# Side-chain swaps in a nanobody against an N-acetyltransferase domain

The target is an N-acetyltransferase domain-containing protein, and the sequence here may be just one domain of it. The nanobody (VHH) is modelled against a site made of two helical stretches and their adjoining loops.

Target sequence: MNLETARLRLEPYHDSHYEGLRVMENDSGVMRYISKGIVKTPEETWESIRRVQARWQKYGFSWWAIKEKTSGAVVGAACLQYLANVESAPLEIGWRLVPEHNGKGYATEAAKSIIDFAAEQIGATYLVAVADPQNTPSQRVMQRLGMTYKAIEQHYDVPCVVYELSIQRAQS

Starting nanobody: EVQLVESGGGQVETGGSLRLSCQASGSLSSFKYMAWFRQRPGKEREFVATIDIANGKTTYGSSVKGRFTISRDNAKSTVYLQMNSLKPEDTAVYYCYAERKGSFSWGQGTQVTVSS

One stretch of the target presents Tyr18, Glu19, Arg22, Val23 and Asn26. The other presents Pro42, Glu43 and Trp46, with Thr41 in the loop just before it. Numbering is sequential along each chain, so it does not follow an antibody scheme.

All structures and effects below come from modelling, and none has been checked by experiment. Each mutant carries one swap and is compared with the template, meaning the best design up to that point.

## 1. Y33I

Tyr33, in the nanobody's CDR1, rests against the target's Pro42. Replacing it with isoleucine is predicted to weaken binding greatly. The mutant has no reliable pose, so its contacts are unknown. Aromatic rings stack well on proline, and a shorter, branched side chain probably cannot supply that flat face.

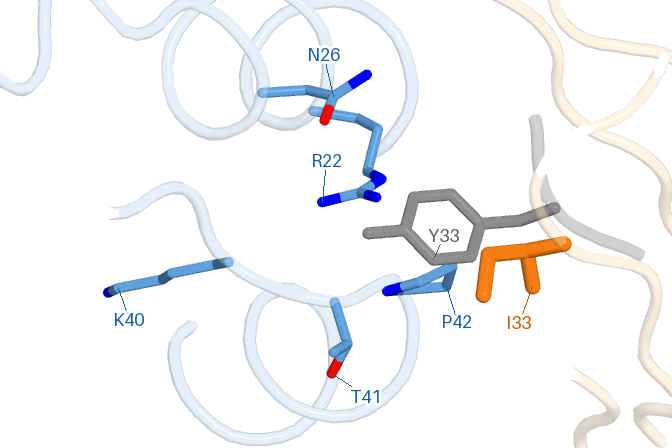
Y33I near the target's Thr41 and Pro42, with the old side chain in gray, the new one in orange and target residues in blue. Here and below, any dashes link polar atoms that lie close in one sampled model; only those that persist from model to model count as bonds in the text.

## 2. Y97F

This swap removes only the hydroxyl from CDR3's Tyr97, which lies against the target's Tyr18 and Pro42. Predicted affinity falls sharply, and the model cannot place the mutant with confidence. The old contacts do not explain so large an effect, though the position may prefer a side chain with a polar tip.

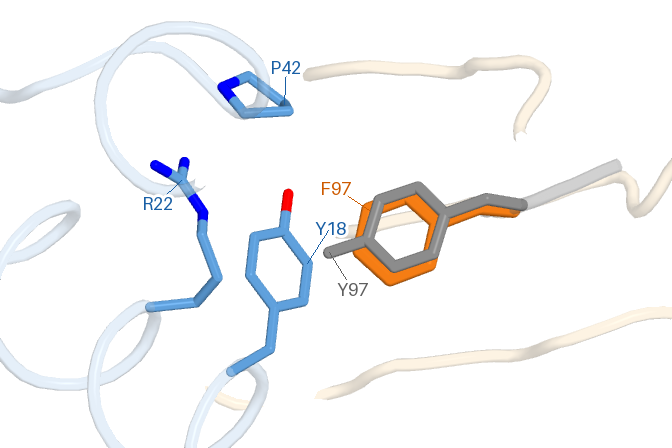
Y97F with the target's Tyr18, Arg22 and Pro42.

## 3. F104N

Phe104 in CDR3 covers the target's Glu19, Arg22 and Val23. With asparagine there, predicted binding is much weaker, and no dependable pose emerges. Glutamate and arginine have nonpolar stems beneath their charged tips. Together with valine, these likely form a patch that suits a phenyl ring better than a small amide.

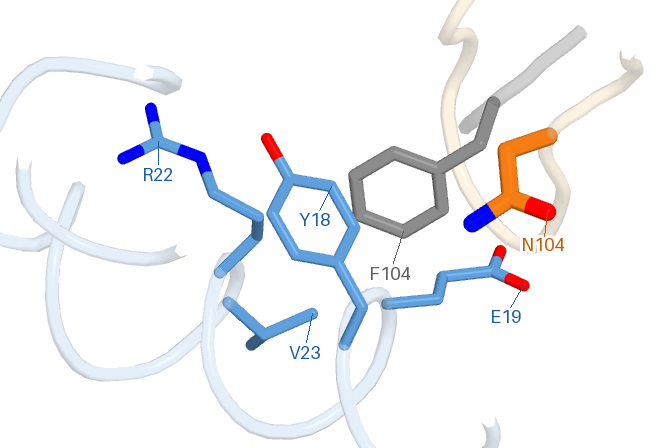
F104N beside the target's Tyr18, Glu19, Arg22 and Val23.

## 4. T59Q

Thr59 in CDR2 hydrogen-bonds to the target's Glu43. Swapping it for glutamine is expected to enhance affinity, and this mutant becomes the template.

Gln59 hydrogen-bonds to the target's Thr41 and lies against both Thr41 and Glu43. Its extra length probably lets it reach the loop while staying in touch with the helix. The gain comes despite the loss of a backbone hydrogen bond between the nanobody's Arg45 and the target's Arg50.

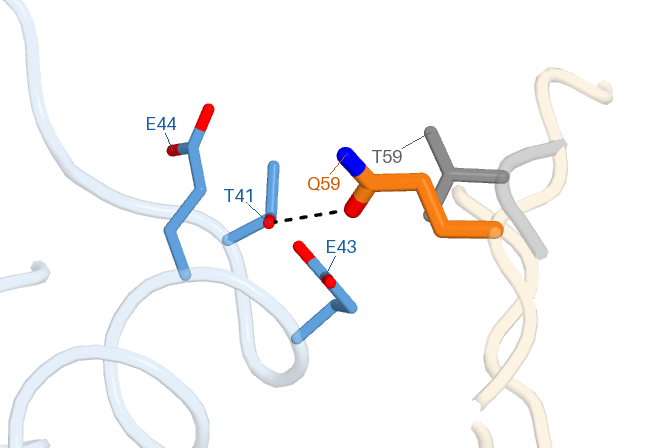
T59Q with the target's Thr41, Glu43 and Glu44.

## 5. G102A

Gly102 in CDR3 has no consistent contact with the target. Alanine leaves predicted binding essentially unchanged, so the template keeps glycine. The added methyl only grazes the target's Val23, presumably too lightly to matter.

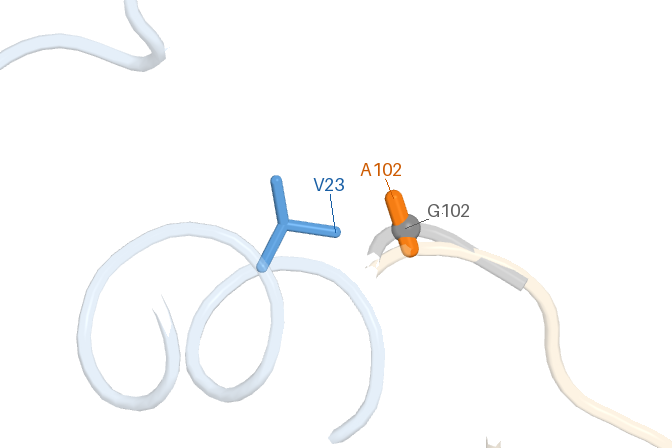
G102A next to the target's Val23.

## 6. F104H

Histidine replaces the nanobody's Phe104 over the target's Glu19, Arg22 and Val23. The swap is expected to hurt badly, and the mutant's placement is uncertain. Histidine is flat and aromatic but also smaller and more polar, which suggests that a ring alone does not satisfy this patch.

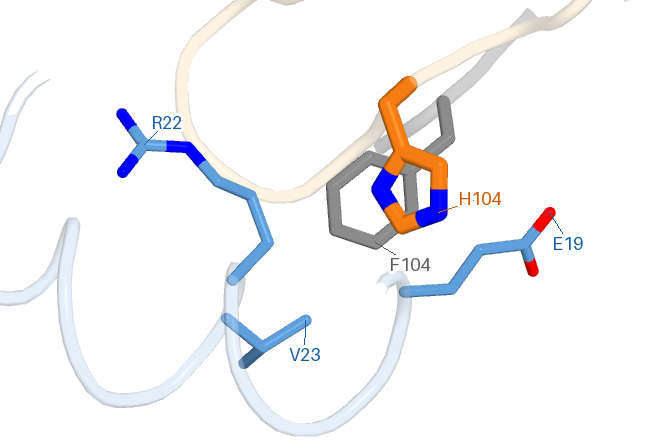
F104H with the target's Glu19, Arg22 and Val23.

## 7. E99D

Glu99 in CDR3 forms a salt bridge with the target's Arg22 and a hydrogen bond with Asn26. Aspartate keeps the charge but is one methylene shorter. Predicted affinity falls steeply, with no trustworthy pose to inspect. Reach is the likely problem, since the carboxylate may now stop short of its two partners.

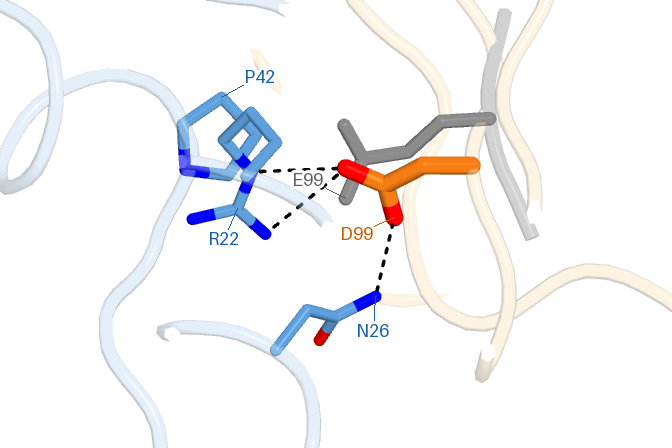
E99D with the target's Arg22, Asn26 and Pro42.

## 8. Y33G

In the current template, the nanobody's Tyr33 touches the target's Thr41 as well as Pro42. Glycine removes the side chain altogether and is expected to reduce affinity greatly. The model finds no convincing arrangement. As with isoleucine, the lost ring is a plausible cause, and glycine may also loosen the backbone.

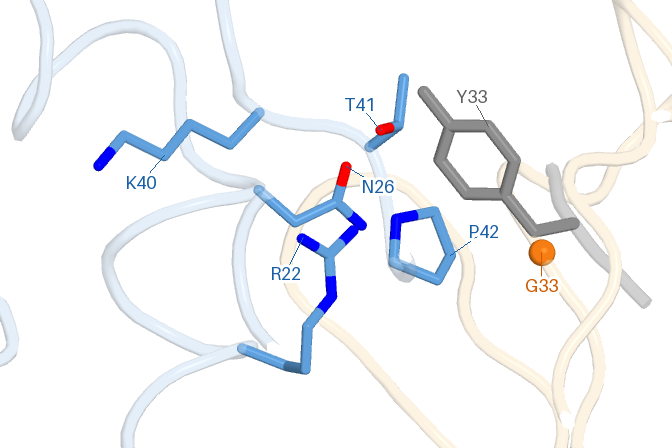
Y33G near the target's Lys40, Thr41 and Pro42.

## 9. T50F

Thr50 in CDR2 only brushes the target's Pro42 and Glu43. Putting phenylalanine here is predicted to weaken binding severely, and the mutant lacks a credible pose. Light contact need not mean spare room: the nanobody's Tyr33 and Phe47 already meet this part of the target, and another ring may crowd them.

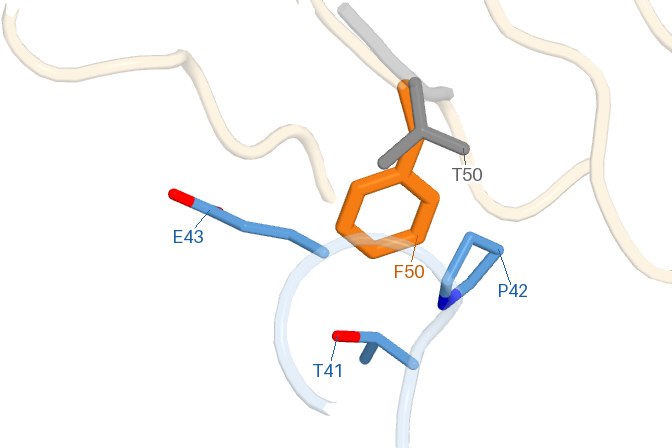
T50F facing the target's Thr41, Pro42 and Glu43.

## 10. Y97Q

The nanobody's Tyr97, which in this template leans on the target's Tyr18, becomes glutamine. Predicted binding is stronger, so this mutant, carrying both T59Q and Y97Q, is the new template.

Gln97 makes only glancing contact with the target's Tyr18 and Glu19, so its own packing hardly explains the gain. Elsewhere, the nanobody's Glu44 no longer sits close to the target's Asp15, which may relieve repulsion between two negative charges. A polar tip at position 97 would fit both this result and Y97F, although the two were made on different templates.

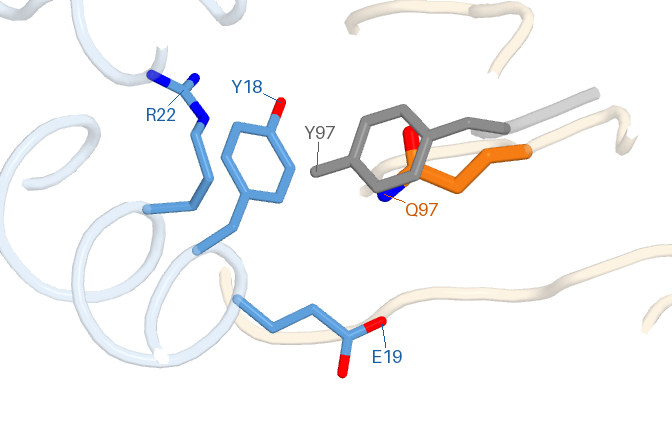
Y97Q with the target's Tyr18, Glu19 and Arg22.

## 11. F104V

The nanobody's Phe104 still spans the target's Glu19, Arg22 and Val23, and here it becomes valine. Predicted affinity falls a long way, and the binding mode is unresolved. Valine is nonpolar but probably too short to cover all three residues, so hydrophobicity alone seems insufficient.

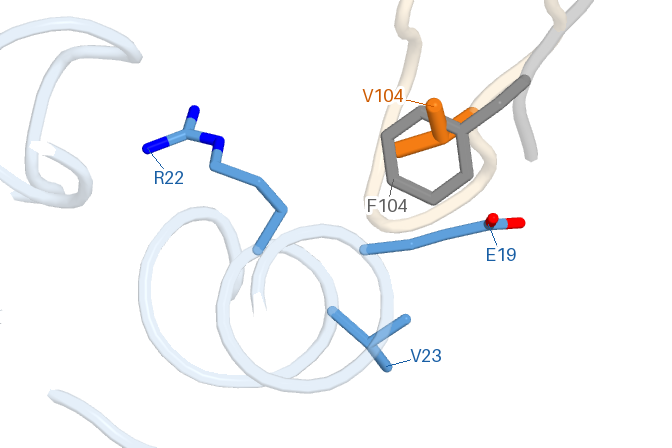
F104V beside the target's Glu19, Arg22 and Val23.

## 12. Y33E

Glutamate takes the place of the nanobody's Tyr33 against the target's Thr41 and Pro42. This is expected to reduce affinity substantially, and no well-defined pose results. A carboxylate is likely a poor partner for proline's nonpolar ring. Branched, minimal and charged replacements have all fared alike, which points to the tyrosine itself being important.

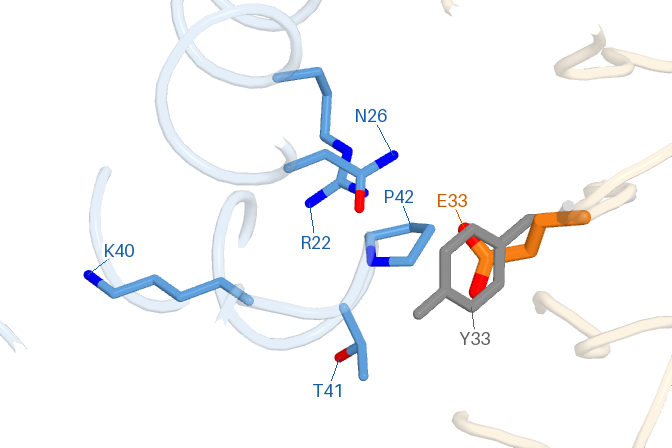
Y33E laid onto the earlier design's pose, near the target's Arg22, Thr41 and Pro42.

## 13. F104Q

This mutant puts glutamine where the nanobody's Phe104 meets the target's Glu19, Arg22 and Val23. Predicted binding is far weaker. Gln104 lies against Glu19 and hydrogen-bonds to its backbone, but the contacts with Arg22 and Val23 are gone. The new bond apparently cannot repay the lost nonpolar coverage.

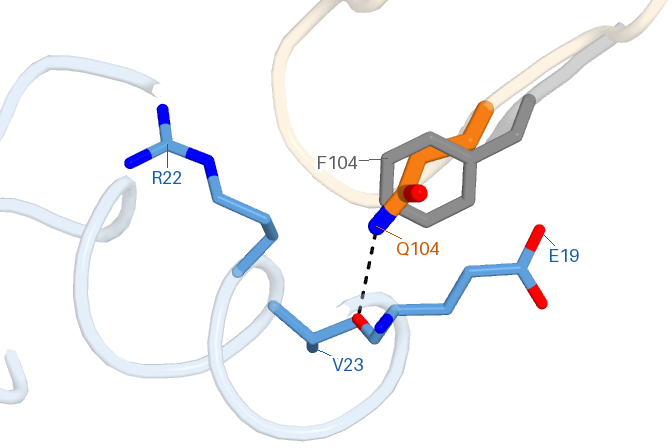
F104Q with the target's Glu19, Arg22 and Val23.

## 14. F104Y

Tyrosine adds a hydroxyl to the nanobody's Phe104 ring, which sits on the target's Glu19, Arg22 and Val23. The swap is predicted to weaken binding drastically, and the model settles on no firm pose. The ring's tip may have no room for a hydroxyl, or no partner to bond with it.

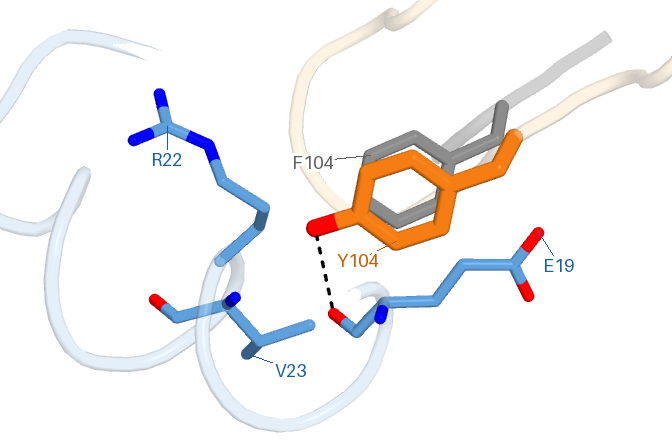
F104Y near the target's Glu19, Arg22 and Val23.

## 15. F104W

Tryptophan offers a larger ring system than the nanobody's Phe104 to the same target trio of Glu19, Arg22 and Val23. It is expected to hurt a great deal. Trp104 keeps contact only with Glu19, suggesting that the indole cannot settle where the phenyl ring does. With smaller, larger and more polar replacements all faring poorly, the patch seems selective for both shape and chemistry.

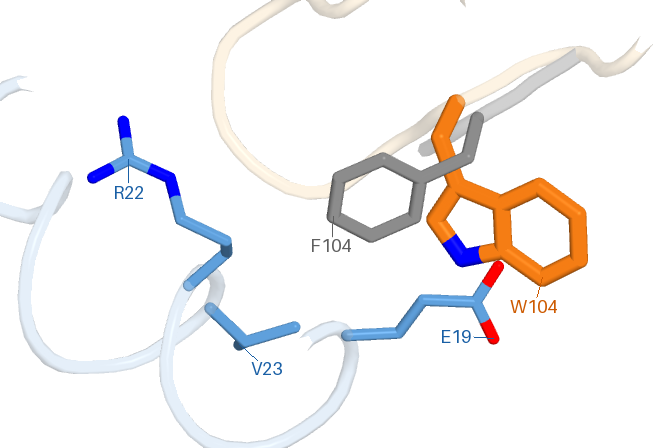
F104W alongside the target's Glu19, Arg22 and Val23.

## The resulting design and what this target wants

The best design overall is mutant 10, combining T59Q and Y97Q. Its predicted binding is much stronger than that of the starting nanobody, though confidence in the modelled interface is only moderate.

Final nanobody: EVQLVESGGGQVETGGSLRLSCQASGSLSSFKYMAWFRQRPGKEREFVATIDIANGKTQYGSSVKGRFTISRDNAKSTVYLQMNSLKPEDTAVYYCQAERKGSFSWGQGTQVTVSS

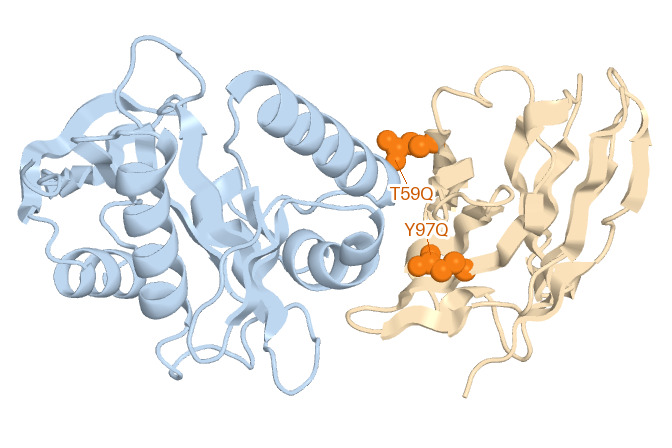
The whole final complex, with the target in pale blue, the nanobody in pale orange and the changed side chains as orange spheres.

On the first helical stretch, the predictions favor two closely matched CDR3 residues. Position 104 wants phenylalanine across the target's Glu19, Arg22 and Val23. Position 99 wants an acid with glutamate's reach, to pair with Arg22 and Asn26. Nearby, glutamine is preferred to tyrosine at 97 despite little direct contact, and position 102 accepts glycine or alanine.

Around the second stretch, the predictions favor tyrosine at 33, against the target's Thr41 and Pro42, and glutamine at 59, which in the final model hydrogen-bonds to both Thr41 and Glu43. A small residue such as threonine appears to suit position 50, beside Pro42.

The framework also forms much of the modelled interface, although no swap probes it. The nanobody's Phe37, Glu46 and Phe47 gather on the target's Trp46, and its Trp106 hydrogen-bonds to the target's Glu19.

The predictions argue against giving up the ring at 33, shortening the acid at 99, adding bulk at 50, using phenylalanine at 97, or replacing Phe104, even with another aromatic residue.